The target is a bacterial PIN domain-containing protein.

Target sequence: MIYLDTHIVVWLYSGDIGRLSNLSIALINEHDLFVSPIVILELQYLYEIKRITKKASDVIADLSNRIGLEVCNKDFINIITKATNLKWTRDPFDRIIVSNAALGGDVLVTKDQAMLNNYNNSKW

Starting nanobody, numbered sequentially rather than by an antibody scheme: QLQLVESGGGLVQAGGSMRLSCAASGTTGPVFMGWHRQAPGKQRELVAKILRSVPQYDDSVKGRFTISRDNTKNTVYLQMNSLKVEDTAVYYCAAIDSDDVDTDYWGQGTQVTVSS

Co-folded model of the target and the binder:
């Protein structure tokens, strides 16, 4: 299984797959696809500030149907506990996204340079 | 080594339809596939590509061309409708093998000629 950050989800939804690296394309093509539940909240936030045109529920339902995207059900208390110890970013979405993947040592696909520098199973 | 075999090109009148196919072989892993084209005197340009069931199209072909994939055969199709003379080009299948992400693979190309 692999985890996707919010930007990857937006690009897949909009069909902007030209923004993906060859490695990220290969990983997405080969593996079961997951997101942290916090990605749903971040998508809704982006919709409310008009950075994306569809609400989170529409995006998630579409990708679930088209590519089998699943929302992670790992223990939320354990994710948040790990996130409180993650100090290299102040962004609470990023702290939870990374901690959700890191709880099981899972691959996280992201272009974010801070994640790539600080989580050893992040890929681009 | 990954090999790509294209088929389906030829001569068609403007307004007509044509279907291209490309089969990938010589690999055990999944491949990411798409179509490019090169008109005489022009650079090769993207036509369409597909990741899982998520397509991306060049603006010049949106609404007229449809890319699809048969995952059981590592085969990609390009359905071309409402063809125009400016669609005349050599069409190339392109692929990325998940086992060798740094290498782009190309077919030999198939000629599509749209006559007025």
């Amino acid at each position: 299984m692999i985890y996707l950050d919010t930007h990857i989800v937006v690009w897949l939804y909009s069909g902007d797959i030209g923004r993906l690296s060859n490695l990220s394309i290969a990983l997405i093509n080969e593996h079961d696809l997951f997101v942290s539940p916090i990605v749903i909240l971040e998508l809704q936030y982006l919709y409310e500030i008009k950075r994306i045109t569809k609400k989170a529920s529409d995006v998630i339902a579409d990708l679930s149907n088209r590519i089998g995207l699943e929302v992670c059900n790992k223990d939320f208390i354990n994710i948040i506990t790990k996130a409180t110890n993650l100090k290299w970013t102040r962004d609470p979405f990023d702290r939870i996204i990374v901690s959700n993947a890191a709880l099981g040592g899972d691959v996280l696909v992201t272009k974010d340079q801070a994640m790539l520098n600080n989580y050893n199973n992040s890929k681009w | 080594q990954l090999q790509l075999v294209e088929s389906g090109g030829g001569l068609v009148q403007a307004g007509g339809s044509m279907r291209l196919s490309c089969a990938a072989s010589g690999t055990t892993g999944p491949v990411f596939m798409g179509w490019h084209r090169q008109a005489p005197g022009k650079q090769r340009e993207l036509v369409a590509k597909i990741l899982r069931s998520v397509p991306q199209y060049d603006d010049s072909v949106k609404g007229r061309f449809t890319i699809s994939r048969d995952n059981t055969k590592n085969t990609v199709y390009l359905q071309m409708n409402s063809l125009k003379v400016e669609d005349t080009a050599v069409y190339y299948c392109a692929a990325i093998d998940s086992d060798d992400v740094d290498t782009d693979y190309w077919g030999q190309g198939t000629q599509v000629t749209v006559s007025s």

All structures and binding effects described here are computed predictions, not experimental measurements.

## Round 1: Leu51Tyr/Pro55Leu

Leu51Tyr/Pro55Leu, in CDR2, comes out far behind the starting design, the first baseline, in the prediction. Binder Leu51 rests against target Ile17, Ile25, Ile28 and Asn29, while Pro55 only grazes target Gly15 and Arg66. The variant cannot be placed reliably. Tyrosine may fit the largely aliphatic patch poorly, though either substitution could be responsible.

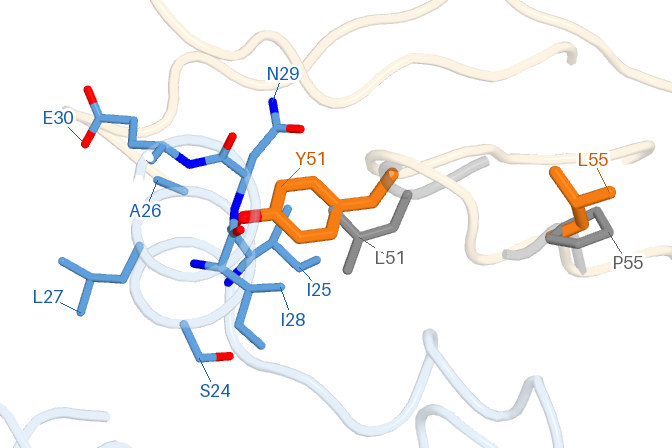
Leu51Tyr/Pro55Leu overlaid on the baseline pose, with old side chains gray, new ones orange and target residues Ser24 to Glu30 blue. Each close-up shows one of several predicted models, with close polar atoms joined by dashes; the text counts only contacts that most of the models share.

## Round 2: Pro30Leu/Ile96Val

Pro30Leu/Ile96Val is predicted to bind more weakly than the baseline. Pro30 in CDR1 originally contacts target Glu30, and Ile96 in CDR3 contacts target Asn22. One substitution frees the backbone from proline's ring and the other trims a methyl group, but the variant's position is too uncertain to show which matters.

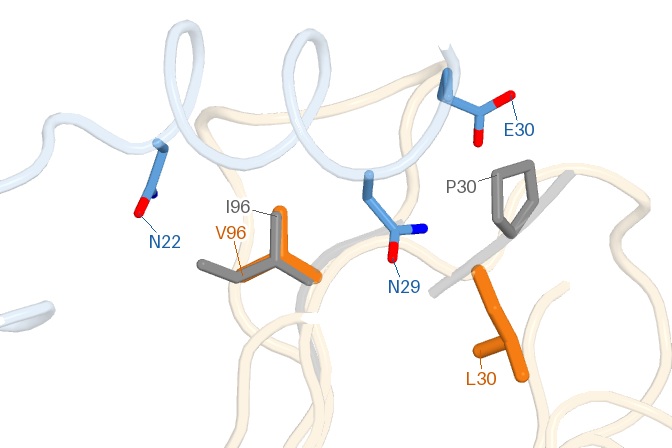
Pro30Leu/Ile96Val with target Asn22, Asn29 and Glu30.

## Round 3: Arg52Leu/Ser53Asp

The prediction puts Arg52Leu/Ser53Asp far behind. In the baseline's CDR2, Arg52 hydrogen-bonds to the target backbone at Ile28, His31 and Ile67, and Ser53 does so at Arg66. No dependable binding arrangement emerges for the variant. Backbone carbonyls pair with hydrogen-bond donors, so a nonpolar leucine and a negative aspartate plausibly suit this site poorly.

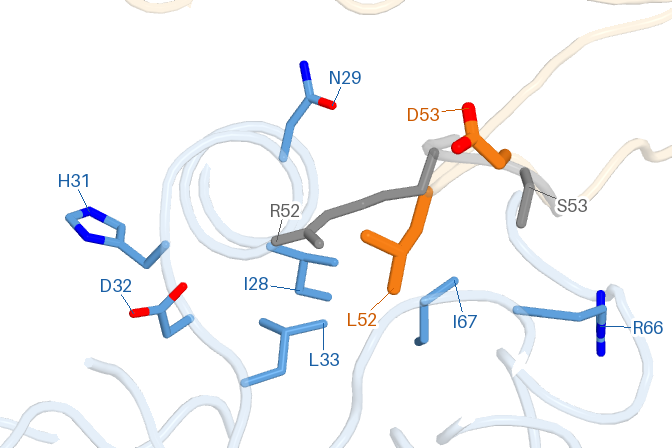
Arg52Leu/Ser53Asp overlaid on the baseline pose, near target Ile28, His31, Arg66 and Ile67.

## Round 4: Val54Gln/Ser98Tyr

Much weaker binding is predicted for Val54Gln/Ser98Tyr. Val54 in CDR2 lies at the fringe of target Leu12, Ile17 and Ile67, while Ser98 in CDR3 sits against target Glu30. A polar amide near hydrophobic residues or a bulky ring in place of serine could be costly, but with no trustworthy model of the complex, both are conjecture.

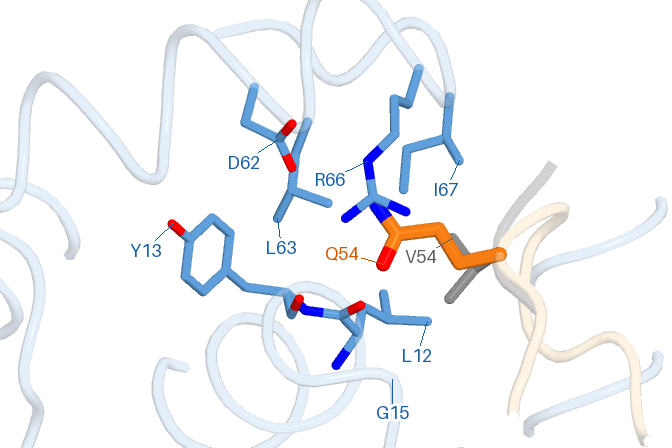
Val54Gln overlaid on the baseline pose, near target Leu12, Gly15, Arg66 and Ile67.

## Round 5: Leu51Met/Val101Trp

Leu51Met/Val101Trp falls far behind in the prediction. Methionine keeps binder position 51 hydrophobic but gives up leucine's branched shape. Tryptophan adds considerable bulk in CDR3, where Val101 leans on target Asn22 and hydrogen-bonds to it through its own backbone. Poor fit at either site is possible, although the new contacts cannot be assigned.

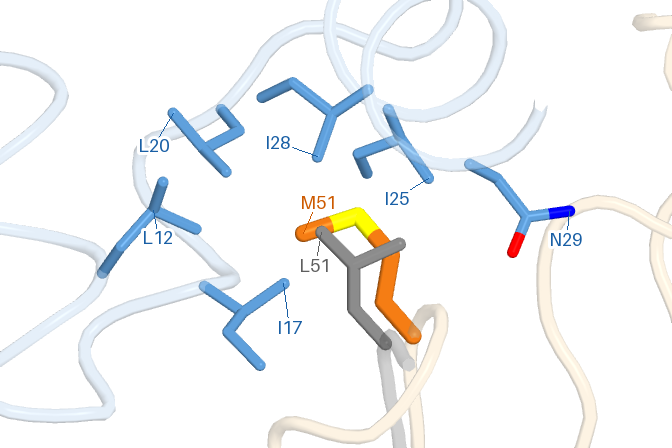
Leu51Met with target Ile17, Ile25, Ile28 and Asn29.

## Round 6: Pro55Thr

Pro55Thr is predicted to bind much more tightly and becomes the baseline. This CDR2 position stays peripheral: proline skims target Gly15 and Arg66, and threonine skims Gly15 and Ile17. The gains appear in CDR3, where Val101 now reaches target Leu23 and Asp104 hydrogen-bonds to target Asn22. The effect therefore seems indirect, with the loss of proline's constraint perhaps letting the nanobody settle differently.

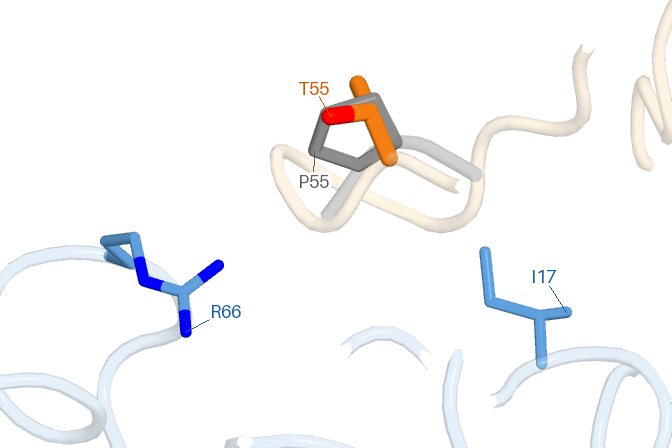
Pro55Thr with target Ile17 and Arg66.

## Round 7: Leu51Thr/Ser53Asp

Against the new baseline, Leu51Thr/Ser53Asp comes out far behind in the prediction. Binder Thr51 keeps target Ile17 but loses Ile25, Ile28 and Asn29, suggesting that it is too short to span the patch. Binder Asp53 lacks serine's hydrogen bond to the backbone of target Arg66, though this pairing cannot show whether that matters.

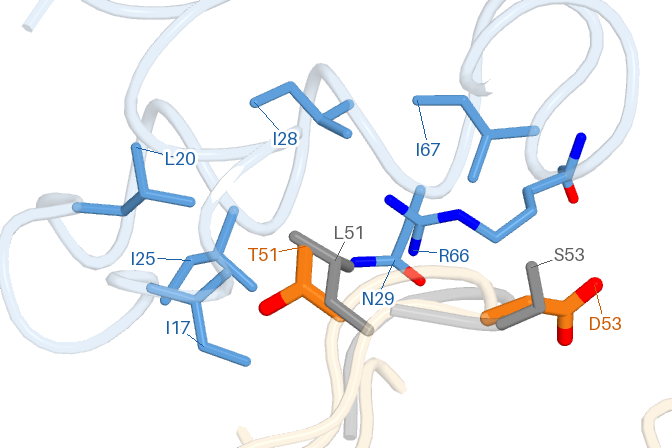
Leu51Thr/Ser53Asp with target Ile17, Ile25, Ile28, Asn29 and Arg66.

## Round 8: Leu51Asp

On its own, Leu51Asp is predicted to bind far more weakly. The variant finds no convincing position on the target, but the single substitution ties the loss to binder position 51. Replacing leucine with a carboxylate beside target Ile17, Ile25 and Ile28 probably sacrifices hydrophobic contact and adds the cost of stripping water from a charge.

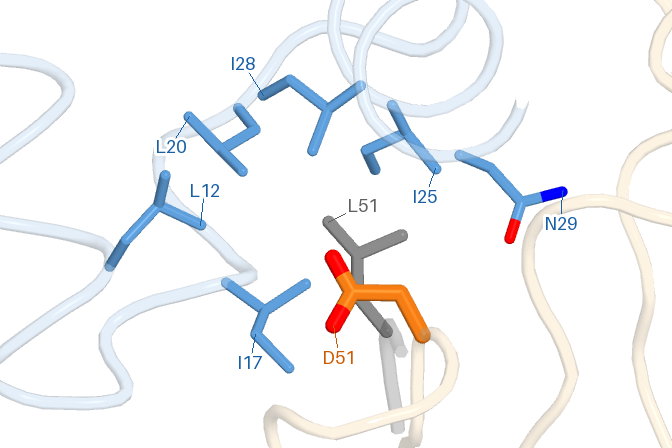
Leu51Asp overlaid on the baseline pose, near target Ile17, Ile25 and Ile28.

## Round 9: Arg52Ser

Arg52Ser lands far behind the baseline in the prediction. Binder Arg52 extends alongside target Leu33 and Ile67 and donates hydrogen bonds to the target backbone. Serine can also donate, but it is short and uncharged. Its contacts remain unresolved, so the likely lesson, that reach and perhaps charge matter here, is an inference.

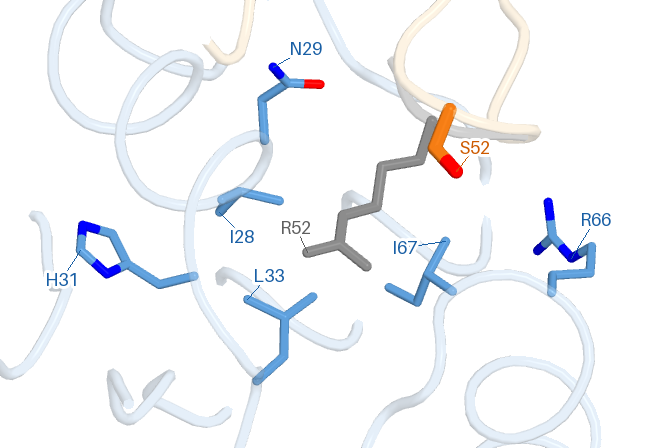
Arg52Ser overlaid on the baseline pose, near target Ile28, His31, Leu33 and Ile67.

## Round 10: Gln56Tyr/Ser98Ile

With Gln56Tyr/Ser98Ile, predicted binding is much weaker. Gln56 in CDR2 lies against target Asp16 and Ile17 and hydrogen-bonds to the backbone of Ile17 and Gly18, whereas tyrosine only brushes that region. Binder Ile98 touches target Glu30 but cannot make the hydrogen bond that Ser98 forms in this baseline. Either loss of polar pairing may contribute.

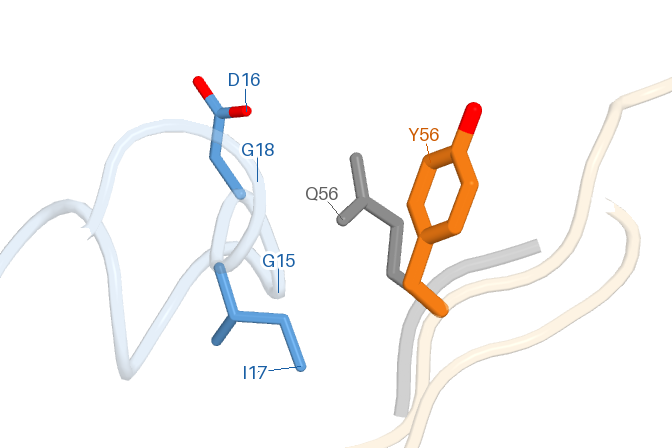
Gln56Tyr with target Gly15, Asp16, Ile17 and Gly18.

## Round 11: Val31Ser/Val101Gln

The prediction leaves Val31Ser/Val101Gln far behind. In CDR1, Ser31 replaces valine's packing against target Asn29 with a hydrogen bond. Binder Gln101 keeps the backbone bond to target Asn22, while its packing shifts from Asn22 and Leu23 to Leu23 and Ala26. Binder Leu51 loses target Asn29, but Lys49 and Ile96 gain target Gly18 and Ala26, respectively. These mixed changes do not explain so large a drop.

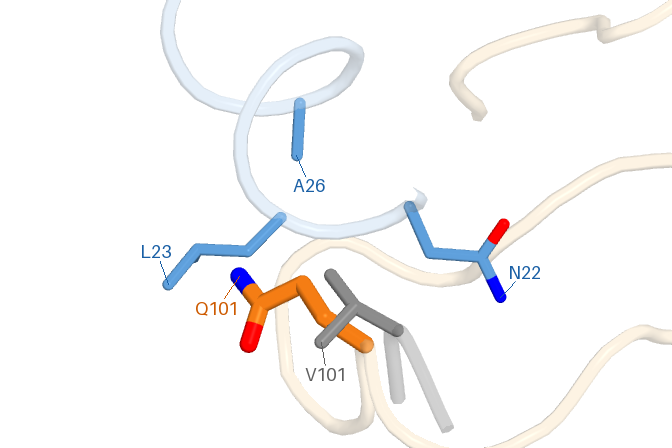
Val101Gln with target Asn22, Leu23 and Ala26.

## Round 12: Met33Lys/Ser53Gly

Met33Lys/Ser53Gly comes out ahead in the prediction and joins Pro55Thr in the baseline. In CDR1, Lys33 trades methionine's contact with target Ile25 for a hydrogen bond to target Asn22. Binder Gly53 gives up the bond to target Arg66, yet neighboring Arg52 gains packing against target Ile28 and Asn29, and Lys49 against target Gly18. The benefit could come from the new hydrogen bond, a more pliable CDR2, or both.

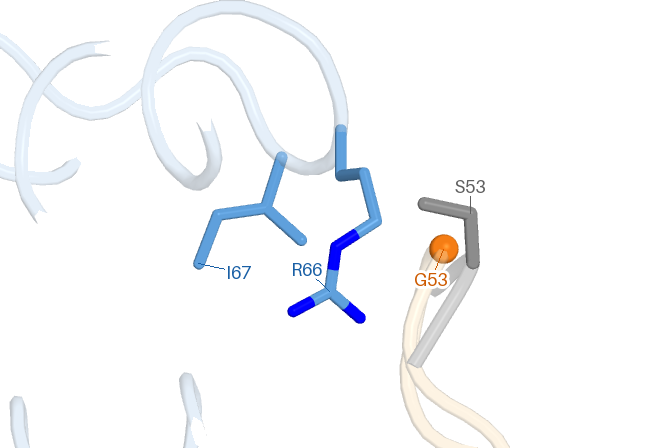
Ser53Gly with target Arg66 and Ile67.

## Round 13: Lys49Ala/Arg52Lys

Tighter binding is predicted for Lys49Ala/Arg52Lys, and both CDR2 substitutions are carried forward. Ala49 retains target Ile17 but loses Gly18. Lys52 still hydrogen-bonds to the target backbone at Ile28 and His31, though no longer at Ile67, and lies against Asn29 and Ile67. Lysine apparently preserves enough of arginine's reach and charge, but the reduced contacts do not explain the gain, and neither substitution can be credited alone.

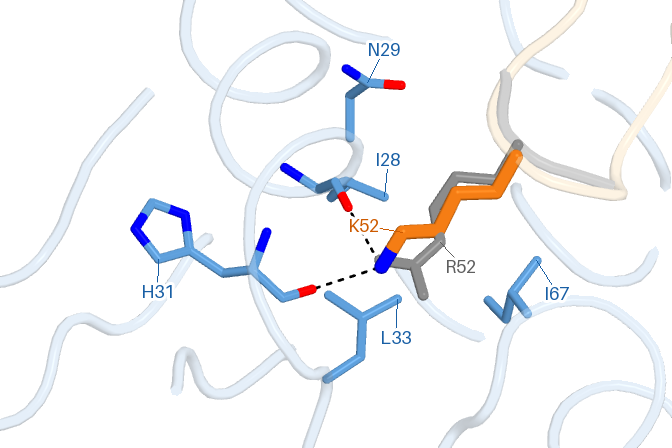
Arg52Lys with target Ile28, Asn29, His31 and Ile67.

## Round 14: Lys52Phe

Lys52Phe drops far behind in the prediction. The ring contacts target Ile28 and Asn29 but has no donor to replace lysine's hydrogen bonds to the target backbone. Binder Leu51 also loses target Ile25 and Asn29, suggesting that the rigid ring disturbs its neighbor's fit.

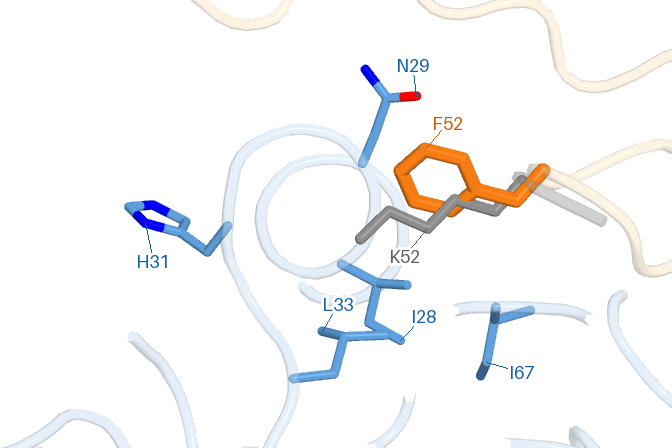
Lys52Phe with target Ile28, Asn29 and His31.

## Round 15: Ala49Leu/Val101Arg

Ala49Leu/Val101Arg comes out about level in the prediction, so the baseline stays. Binder Leu49 contacts target Ile17, as alanine does. Binder Arg101 keeps the backbone bond to target Asn22, rests on Leu23 and Ala26, and forms a salt bridge with Glu30. Meanwhile, binder Ser98 loses its hydrogen bond to that glutamate, so one interaction may simply replace another.

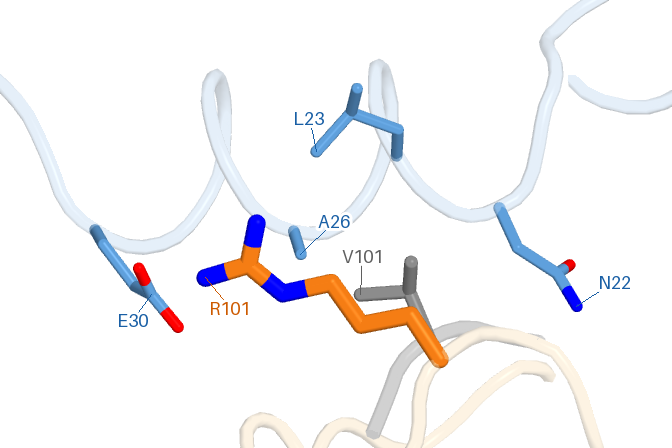
Val101Arg with target Asn22, Leu23, Ala26 and Glu30.

## Round 16: Lys52Tyr

Lys52Tyr is predicted to bind much more weakly. Tyrosine sits against target Ile28, Asn29 and Ile67, but the hydrogen bonds to the target backbone disappear, and binder Leu51 loses target Asn29. A hydroxyl on a rigid ring seems a poor substitute for a charged donor on a flexible chain.

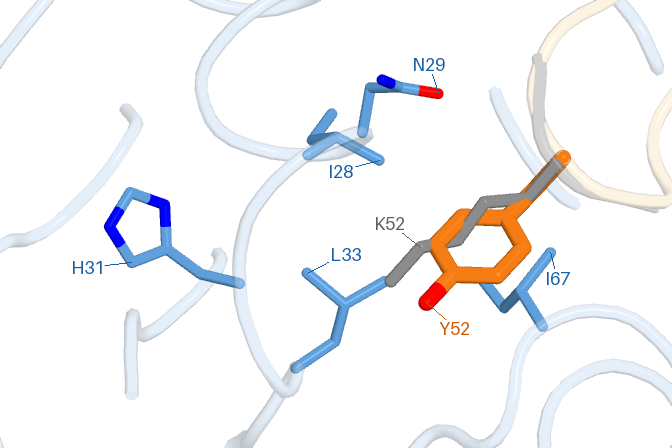
Lys52Tyr with target Ile28, Asn29, His31 and Ile67.

## What the predictions favor

The best design overall carries Met33Lys/Lys49Ala/Arg52Lys/Ser53Gly/Pro55Thr. It comes out far ahead of the start in the prediction, with a confidently modelled interface.

Its sequence: QLQLVESGGGLVQAGGSMRLSCAASGTTGPVFKGWHRQAPGKQRELVAAILKGVTQYDDSVKGRFTISRDNTKNTVYLQMNSLKVEDTAVYYCAAIDSDDVDTDYWGQGTQVTVSS

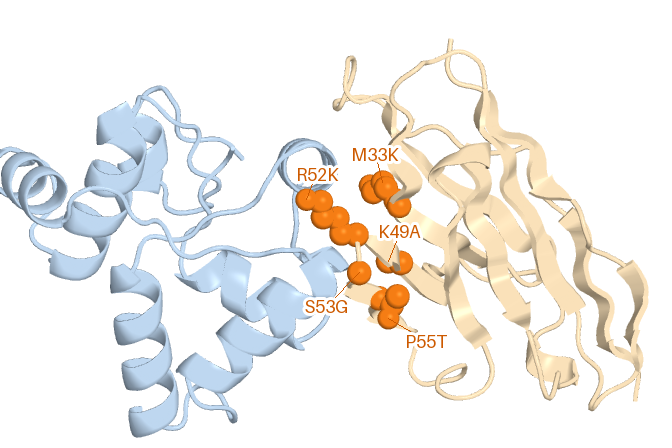
The final complex, with the target pale blue, the binder pale orange and side chains that differ from the start as orange spheres.

The predictions favor an interface centered on CDR2. The clearest preferences are for leucine at binder position 51, covering target Ile17, Ile25 and Ile28, and a long, positive donor, lysine or arginine, at 52, reaching the target backbone at Ile28 and His31. Threonine is strongly preferred to proline at binder position 55.

Paired substitutions give more tentative support to glutamine at 56 for the backbone of target Ile17 and Gly18, serine at 98 for target Glu30, and lysine at 33 for target Asn22. Binder Ile96, Val101 and Asp104 also gather around that asparagine. Small residues suffice at binder positions 49 and 53.

The substitutions to avoid in the binder are aspartate at 51 and serine or an aromatic ring at 52. Tyrosine, methionine or threonine at 51, leucine at 52 and aspartate at 53 also merit caution, since each appears only in pairs predicted to bind far more weakly.